Interviewer: The target is 1-acyl-sn-glycerol-3-phosphate acyltransferase from a Vulcanimicrobiota bacterium, possibly just one domain: MTAIYRFGRGVCRLMLLPWRVRALGIERVPLHGPLIVAANHISYLDPPALGIYLPRMLHYMAKRELFAVPGLGAAIAAVGAYPVDRGGNPMAAIRRSVEVLREGKAIAIFPEGTRNFDGRAPIQSGVSLLASLARAPVVPACIVGSDRARRLARVTVVYGEPLLDACANGLAREDIEPFAQRVMAAIRALRAEAA

The starting antibody Fv, numbered sequentially along each chain, is: VH: QVQLQQSGAELARPGASVKLSCKASGYTSTDFYIQWLKQRPGQGLEWIGAIYLETGDTKFTQKFKDKATLTADKSSTTAYMQLSSLASEDSAVYYCAREDPLEDYDVYWGQGTTLTVSS VL: QAVVTQESALTTSPGETVTLTCRSSTGAIGNGNYVNWVQEKPDHLFTGLIGGTKNRFPGVPARFSGSLIGDKAALIITGAQTEDEAIYFCALGYLYDIVFGGGTKLTVL

Folding the sequences together gives this model.
Amino acid sequence: MTAIYRFGRGVCRLMLLPWRVRALGIERVPLHGPLIVAANHISYLDPPALGIYLPRMLHYMAKRELFAVPGLGAAIAAVGAYPVDRGGNPMAAIRRSVEVLREGKAIAIFPEGTRNFDGRAPIQSGVSLLASLARAPVVPACIVGSDRARRLARVTVVYGEPLLDACANGLAREDIEPFAQRVMAAIRALRAEAA
Amino acid sequence: QVQLQQSGAELARPGASVKLSCKASGYTSTDFYIQWLKQRPGQGLEWIGAIYLETGDTKFTQKFKDKATLTADKSSTTAYMQLSSLASEDSAVYYCAREDPLEDYDVYWGQGTTLTVSS
Amino acid sequence: QAVVTQESALTTSPGETVTLTCRSSTGAIGNGNYVNWVQEKPDHLFTGLIGGTKNRFPGVPARFSGSLIGDKAALIITGAQTEDEAIYFCALGYLYDIVFGGGTKLTVL
């Protein structure tokens, strides 16, 4: 398993060479334990860009239909993506992600994709629910430049300071929505560091 | 096989600096940490910090933040730790250990470097 | 800052089951902690045994296992052998750093 991930990560680095991906703030990423990396998503380059220099094996929730795309399905699986059925049981998808986190692993959350995640719960709150259930820190990340991928603009990933609100006791119900808004604001604020 | 070869024993005076090295071999990737640890006689192990070889990013325990400087040469897969303002409490055996953050069970240790600080 | 406490010494006999424990001063060891067990044999030979609380490293004998017991992490040696005589360290990872215990000297008589 890990050898396949390492190989896929190397392949993704080669494929992304034209965009000269760089990562800033890696020192802010927790070494061990459950971790949620929450990032903006503006390009198909964003999932691999987020993970290729992160010093953690990063697991991705991805829409089931992406696994049917030739080449793309194999590529995202090699970097730790797992399918999520948006029309299925939303608690099963949440439970799967919490299981990954409880194994001390890192997952990526793209709040826009999380917003579409289950259609029933407030989608903006998905990152908060996972952080609360898993007692996990949330590292905000901002991906900059991938909107200009066709012009081979440099892609920069900026990792921010972890948000630890849920780590001790989870989140109170009234804090779920405010925490999600703090995560989104933190992601947005990191753009200035990409200069 | 992954092997970690540390530099030889060091003798230093109080107030000086020393630079220890740790060369990793037998591995084709730089996606790993080199961790540094301190063991004084009759004492347990202290974690000093780590450097991620691929990016050069470092982490330190608060105690060692101003004592140790970690650097790496990615092309030779060698990590360095510089200890500054040496004092007698810095006399210890210093270990490097390789940790792969992509695999929890891939930890290899160097043989240790003995540092003696005396006037 | 956390203090990690281990038994200073334990004695066992070949074939016996022995349990080494690891306790944190900051509270129960649980989901937010990463637990490693490391063996030090003579001549400063360090070998990783267990990572992530219970995941045995490749090449480590099956008699070594890790778990959480109550508020503590545990290294369990089922059927100890004379070559298991060593010093055993637990290490707790949390966020940005790792804290080692003082080590348990295991004697196998």

Designer: All structures and binding effects here are computed predictions, not measurements.

Interviewer: The first round puts tryptophan in place of VH Tyr33, which rests against target Leu31 and Pro55 from CDR-H1. Is it a stronger predicted binder?

Designer: No, weaker. Tryptophan meets the same two residues, so the contacts don't explain the drop.

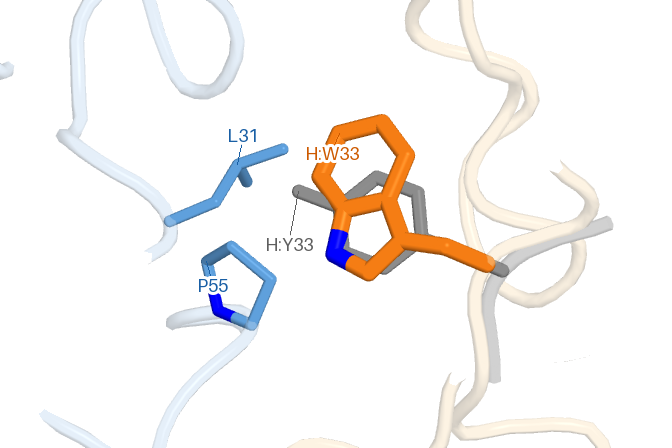
Tryptophan in place of VH Tyr33, with the old side chain gray, the new one orange, and target Leu31 and Pro55 blue. In every panel, a dashed line is a polar contact in that particular model; the description keeps to bonds found in a majority of the models.

Interviewer: Next come leucine in place of VH Asp57 and phenylalanine in place of VL Leu95. Asp57 touches target Ile26 near the like-charged Glu27. Leu95, in CDR-L3, contacts target Pro30, Pro137 and Leu164 and hydrogen-bonds backbone to backbone with Leu31. Predicted gain, loss or wash?

Designer: A large loss, with no reliable binding pose. A rigid ring may fit poorly at VL 95, but either mutation could be responsible.

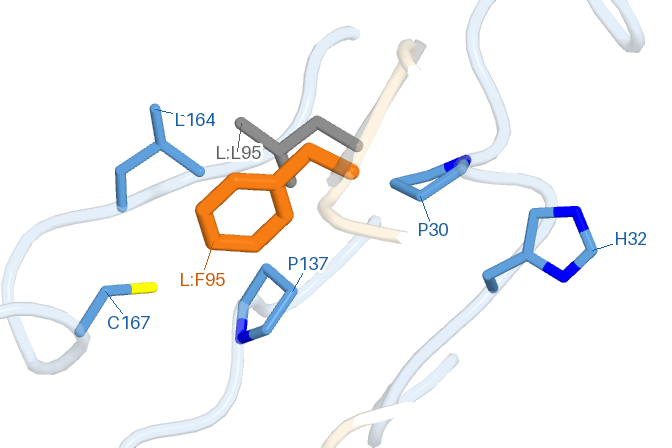
Phenylalanine in place of VL Leu95, with target Pro30, Pro137 and Leu164.

Interviewer: Take leucine in place of VH Lys59 and asparagine in place of VL Tyr34. Lys59 hydrogen-bonds to the backbone of target Glu27 and Val29 and touches Leu31, while Tyr34 lies against target His32. Is predicted recognition compromised?

Designer: Yes, severely, and the complex becomes uncertain. Leucine's side chain cannot donate those bonds and asparagine offers less packing surface, so both may cost something.

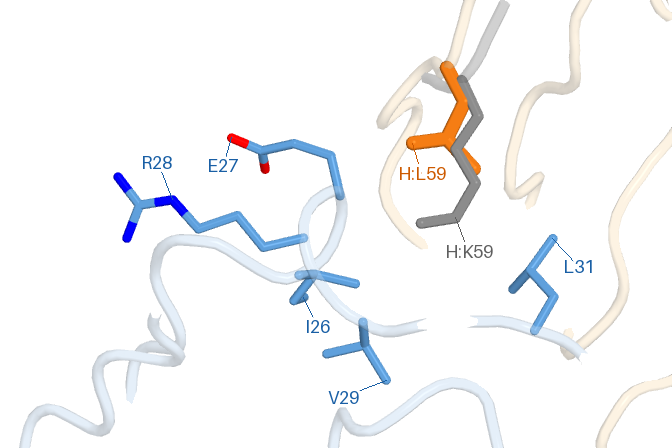
Leucine in place of VH Lys59, with target Glu27, Val29 and Leu31.

Interviewer: Now glycine in place of VH Ser29, which hydrogen-bonds to target Arg6, and leucine in place of VL Tyr96, which bonds to target Arg28's backbone and contacts Arg28 and Pro162. Is the prediction better, worse or a tie?

Designer: Far worse, without a dependable pose. Both mutations remove a hydroxyl, but I can't say that either loss is the cause.

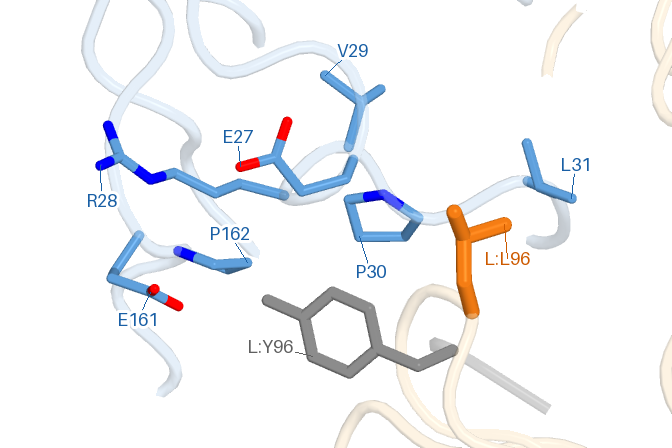
Leucine in place of VL Tyr96, with target Arg28 and Pro162.

Interviewer: Consider tyrosine in place of VL Ile98, which sits against target His32. In your view, is that a predicted gain or loss?

Designer: Seemingly a large loss. This mutation alone leaves the docking uncertain, perhaps because the space beside the histidine cannot hold the bigger ring.

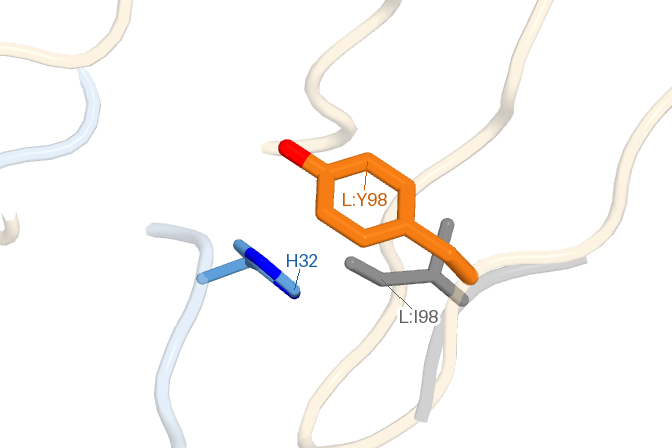
Tyrosine in place of VL Ile98, with target His32.

Interviewer: What about asparagine in place of VH Asp57, by target Ile26 and Glu27, with aspartate in place of VL Tyr96, by target Arg28? Does that compromise predicted binding relative to the parent sequence?

Designer: Yes, it does. Asn57 only grazes target Ile26, Asp96 only skims target Glu27 and Val29 through Leu31, and VL Leu95 loses its backbone bond. The pair relieves one like-charge encounter with Glu27 but may introduce another.

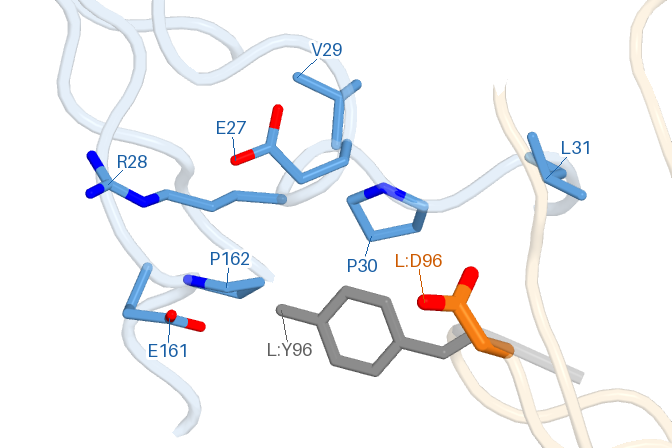
Aspartate in place of VL Tyr96, with target Glu27 through Leu31.

Interviewer: In CDR-L1, we have aspartate in place of VL Gly32, which brushes target Pro34, and valine in place of VL Tyr34, a partner of target His32. A stronger predicted binder?

Designer: No, much weaker, with no trustworthy pose. Aspartate may strain a loop suited to glycine, or valine may leave the histidine poorly covered.

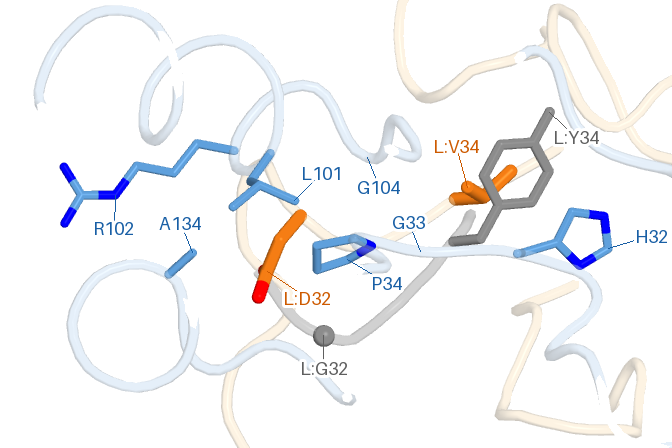
Aspartate and valine in place of VL Gly32 and Tyr34, laid onto the parent's pose near target His32 and Pro34.

Interviewer: A quick check on histidine in place of VH Thr58, which hardly reaches target Glu27: predicted gain, loss or wash?

Designer: A large loss, with no clear docking. So faint a contact doesn't explain it, though threonine may help position neighbouring VH Lys59.

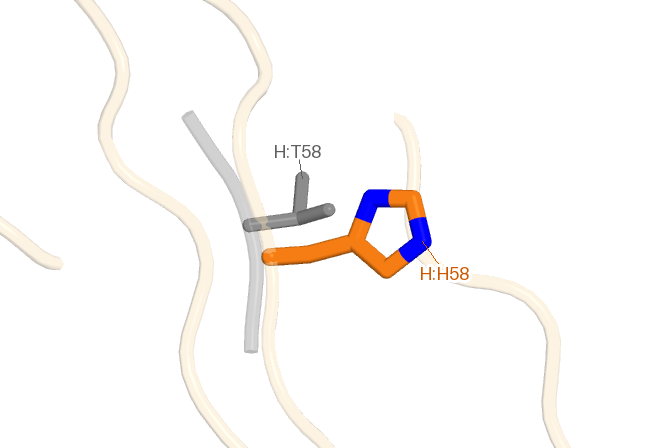
Histidine in place of VH Thr58, with no target residue close enough to draw.

Interviewer: Next are phenylalanine in place of VH Tyr52 and glycine in place of VH Leu102. Tyr52 hydrogen-bonds to target Arg9 and rests on Pro55. Leu102, in CDR-H3, nestles among target Tyr5, Arg9, Arg56 and Met57. Does predicted recognition suffer?

Designer: Yes, badly, and no convincing pose remains. Losing leucine's whole side chain probably empties that patch, though the missing hydroxyl could also matter.

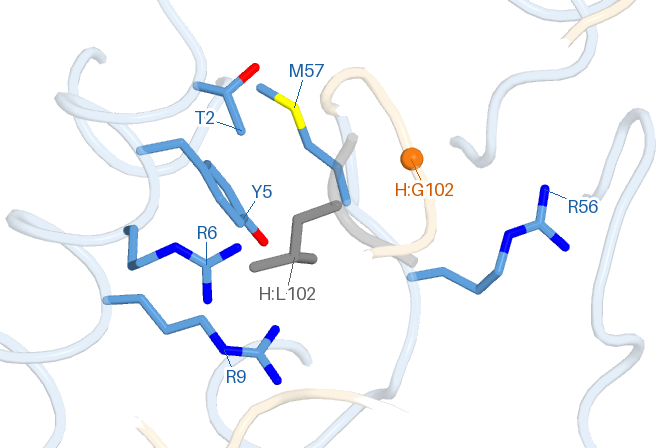
Glycine in place of VH Leu102, laid onto the parent's pose near target Tyr5, Arg9, Arg56 and Met57.

Interviewer: Then histidine in place of VH Leu102, in that same patch, and valine in place of VL Leu95, by the target's prolines and Leu164. How would you tag the prediction: better, worse or tie?

Designer: Far worse, again without a reliable pose. Histidine may be too polar among those arginines, or valine too short to reach its partners.

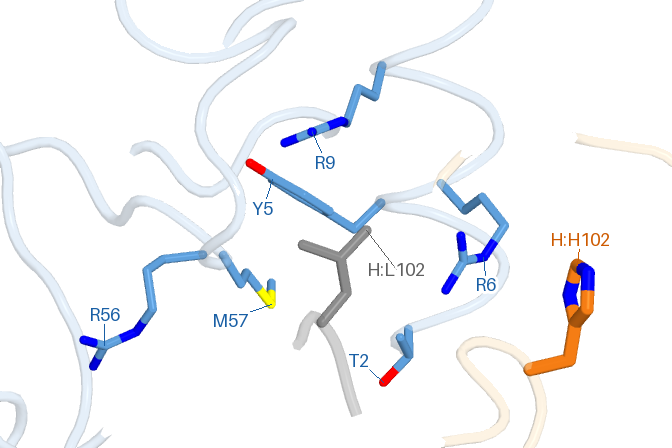
Histidine in place of VH Leu102, laid onto the parent's pose near target Tyr5, Arg6, Arg9 and Met57.

Interviewer: And methionine in place of VL Leu95, against target Pro30, Pro137 and Leu164? Do you expect a gain or a loss?

Designer: Seemingly a gain, and this becomes the parent sequence. Methionine keeps those contacts and the backbone bond to target Leu31. VL Tyr94 gains a backbone hydrogen bond to target His32, while VL Tyr96 leaves target Pro162. The flexible, unbranched side chain may let the loop settle more comfortably.

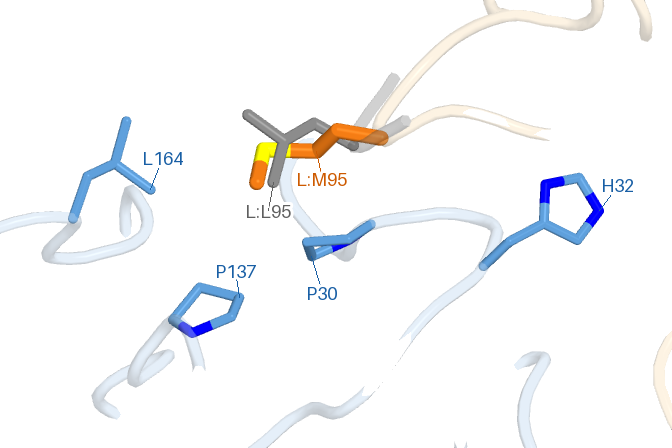
Methionine in place of VL Leu95, with target Pro30, His32, Pro137 and Leu164.

Interviewer: Now proline in place of VL Gly93, which grazes target His32, and tryptophan in place of VL Tyr94, whose backbone bonds to it. Is predicted binding compromised?

Designer: Yes. Trp94 keeps the bond, and Pro93, VL Met95 and VH Glu99 add contacts with the histidine. However, VL Tyr34 slips off it and bonds to target Glu103's backbone, while VH Lys59 loses target Val29 and Leu31. Those losses may outweigh the additions.

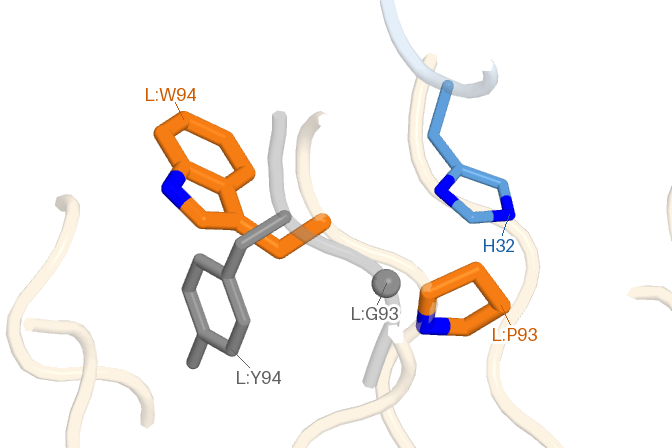
Proline and tryptophan in place of VL Gly93 and Tyr94, with target His32.

Interviewer: Take proline in place of VH Tyr33 and aspartate in place of VH Tyr52. Both tyrosines touch target Pro55, and Tyr33 also meets Leu31. Is this predicted to beat the parent sequence?

Designer: No, it is much weaker, with no credible pose. Stripping two rings from a nonpolar patch is a likely cause, and proline may also distort the backbone.

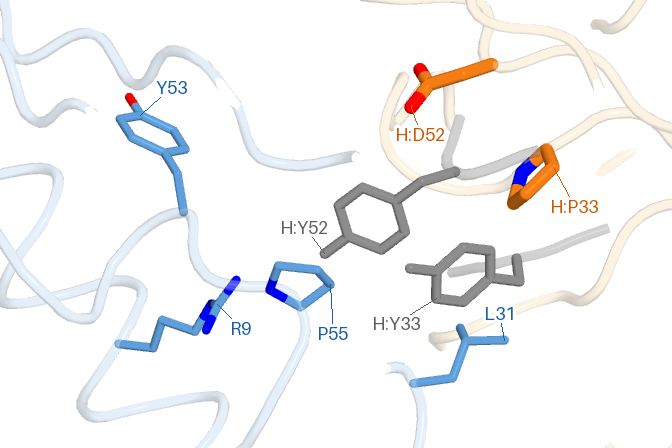
Proline and aspartate in place of VH Tyr33 and Tyr52, laid onto the parent's pose near target Leu31 and Pro55.

Interviewer: Next, isoleucine in place of VH Leu102, now touching target Tyr5, Arg6, Arg9, Arg56 and Met57. With it comes asparagine in place of VL Tyr96, which bonds to target Arg28's backbone and contacts Arg28 and Pro30. Predicted gain, loss or wash?

Designer: A gain, and both mutations carry forward. Ile102 keeps target Tyr5, Arg6 and Arg56, while Asn96 just brushes target Leu31. The thinner contacts don't explain the improvement, and neither mutation can take sole credit. Evidently the ring at VL 96 is dispensable here.

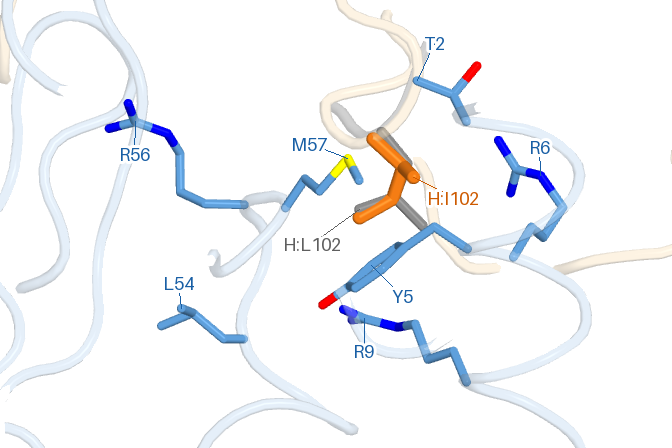
Isoleucine in place of VH Leu102, with target Tyr5, Arg6 and Arg56.

Interviewer: In CDR-H2 come glutamine in place of VH Thr55, which now scarcely touches target Ile26 and Tyr53, and isoleucine in place of VH Asp57, against target Ile26 and near Glu27. Is predicted recognition compromised?

Designer: No, it improves, and both join the parent sequence. Gln55 hydrogen-bonds to target Tyr53's backbone, and Ile57 lies against target Ile26 and Glu27. VL Met95 and Asn96 gain bonds to the backbone of target His32 and Leu31, respectively. VH Asp31 trades its salt bridge with target Arg13 for one with Arg6, while VH Tyr33 loses target Pro55 and VH Tyr52 its bond to target Arg9.

Glutamine's reach and isoleucine's packing may both help. Removing the charge is no guarantee, since leucine and asparagine at VH 57 belong to pairs that fare worse.

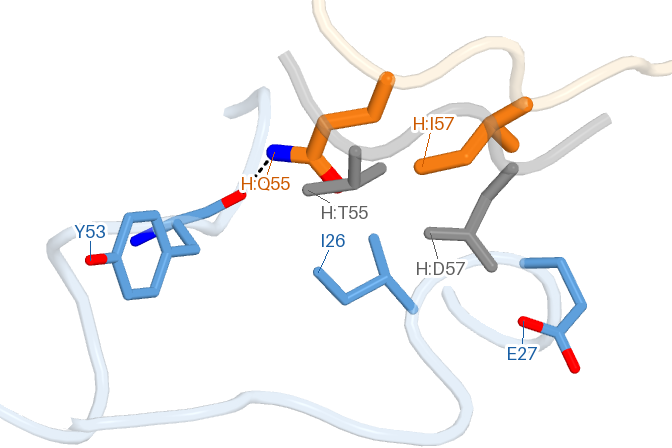
Glutamine and isoleucine in place of VH Thr55 and Asp57, with target Ile26, Glu27 and Tyr53.

Interviewer: Now glutamine in place of VH Tyr33, against target Leu31, and phenylalanine in place of VL Tyr34, against target His32. Is the prediction better, worse or a tie?

Designer: Far worse, so neither is kept. Phe34 still meets the histidine, but Gln33 hardly reaches target Leu31. VH Gln55 and VL Met95 lose their bonds to target Tyr53 and His32. VH Asp31 swaps back to target Arg13, and VH Arg98 approaches the like-charged target Arg6. I suspect the lost packing at VH 33, though that mutation isn't isolated.

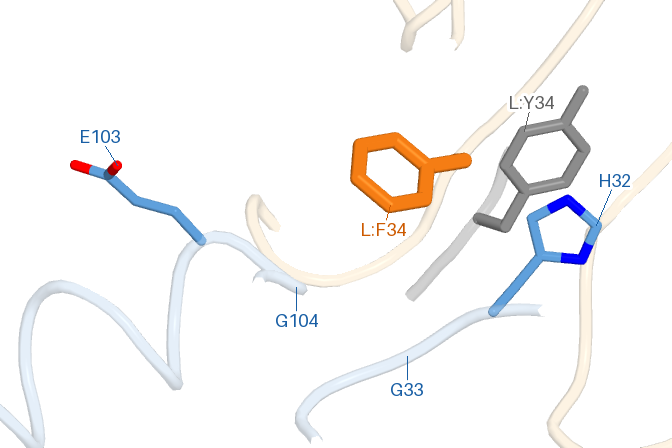
Phenylalanine in place of VL Tyr34, with target His32 and Glu103.

Interviewer: Which design comes out best?

Designer: The one with VH Gln55, Ile57 and Ile102 and VL Met95 and Asn96. It is predicted to bind far better than the start, with a confidently modelled interface: VH: QVQLQQSGAELARPGASVKLSCKASGYTSTDFYIQWLKQRPGQGLEWIGAIYLEQGITKFTQKFKDKATLTADKSSTTAYMQLSSLASEDSAVYYCAREDPIEDYDVYWGQGTTLTVSS VL: QAVVTQESALTTSPGETVTLTCRSSTGAIGNGNYVNWVQEKPDHLFTGLIGGTKNRFPGVPARFSGSLIGDKAALIITGAQTEDEAIYFCALGYMNDIVFGGGTKLTVL

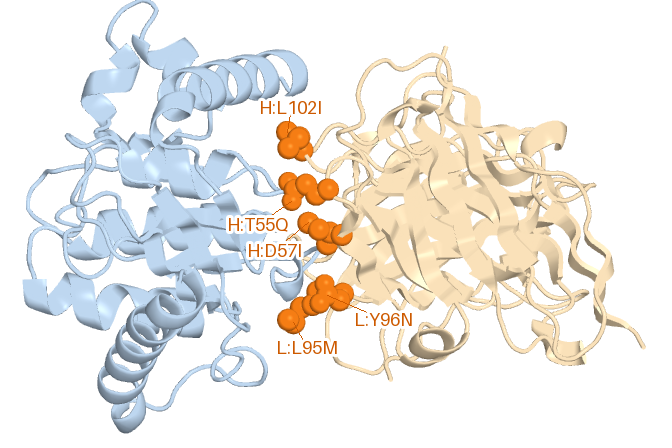
The final complex, with the target pale blue, the binder pale orange and side chains that differ from the start as orange spheres.

Interviewer: What does this target want from a binder?

Designer: The predictions favor a close grip on the target loop from Pro30 to His32. VH Tyr33 and Trp47 cover its Leu31, while VH Glu99, VL Tyr34 and VL Ile98 surround its His32. VH Lys59, VL Met95 and VL Asn96 hydrogen-bond to the target backbone along or just before this stretch, and the flexible methionine also packs against target Pro30 and Leu164.

Facing the target's Arg6, Arg9 and Arg13, the favored design keeps acidic VH Asp31, Glu54 and Asp100, with aliphatic VH Ile102 against the same helix. CDR-H2 supplies a ring at 52 for target Pro55, a long polar side chain at 55 for target Tyr53's backbone, and a branched nonpolar one at 57 for target Ile26.

The clearest things to avoid, from single mutations, are tryptophan at VH 33, histidine at VH 58 and tyrosine at VL 98. The pairs also caution, less specifically, against giving up VH Lys59, the tyrosines at VH 33 and VL 34, or an aliphatic side chain at VH 102.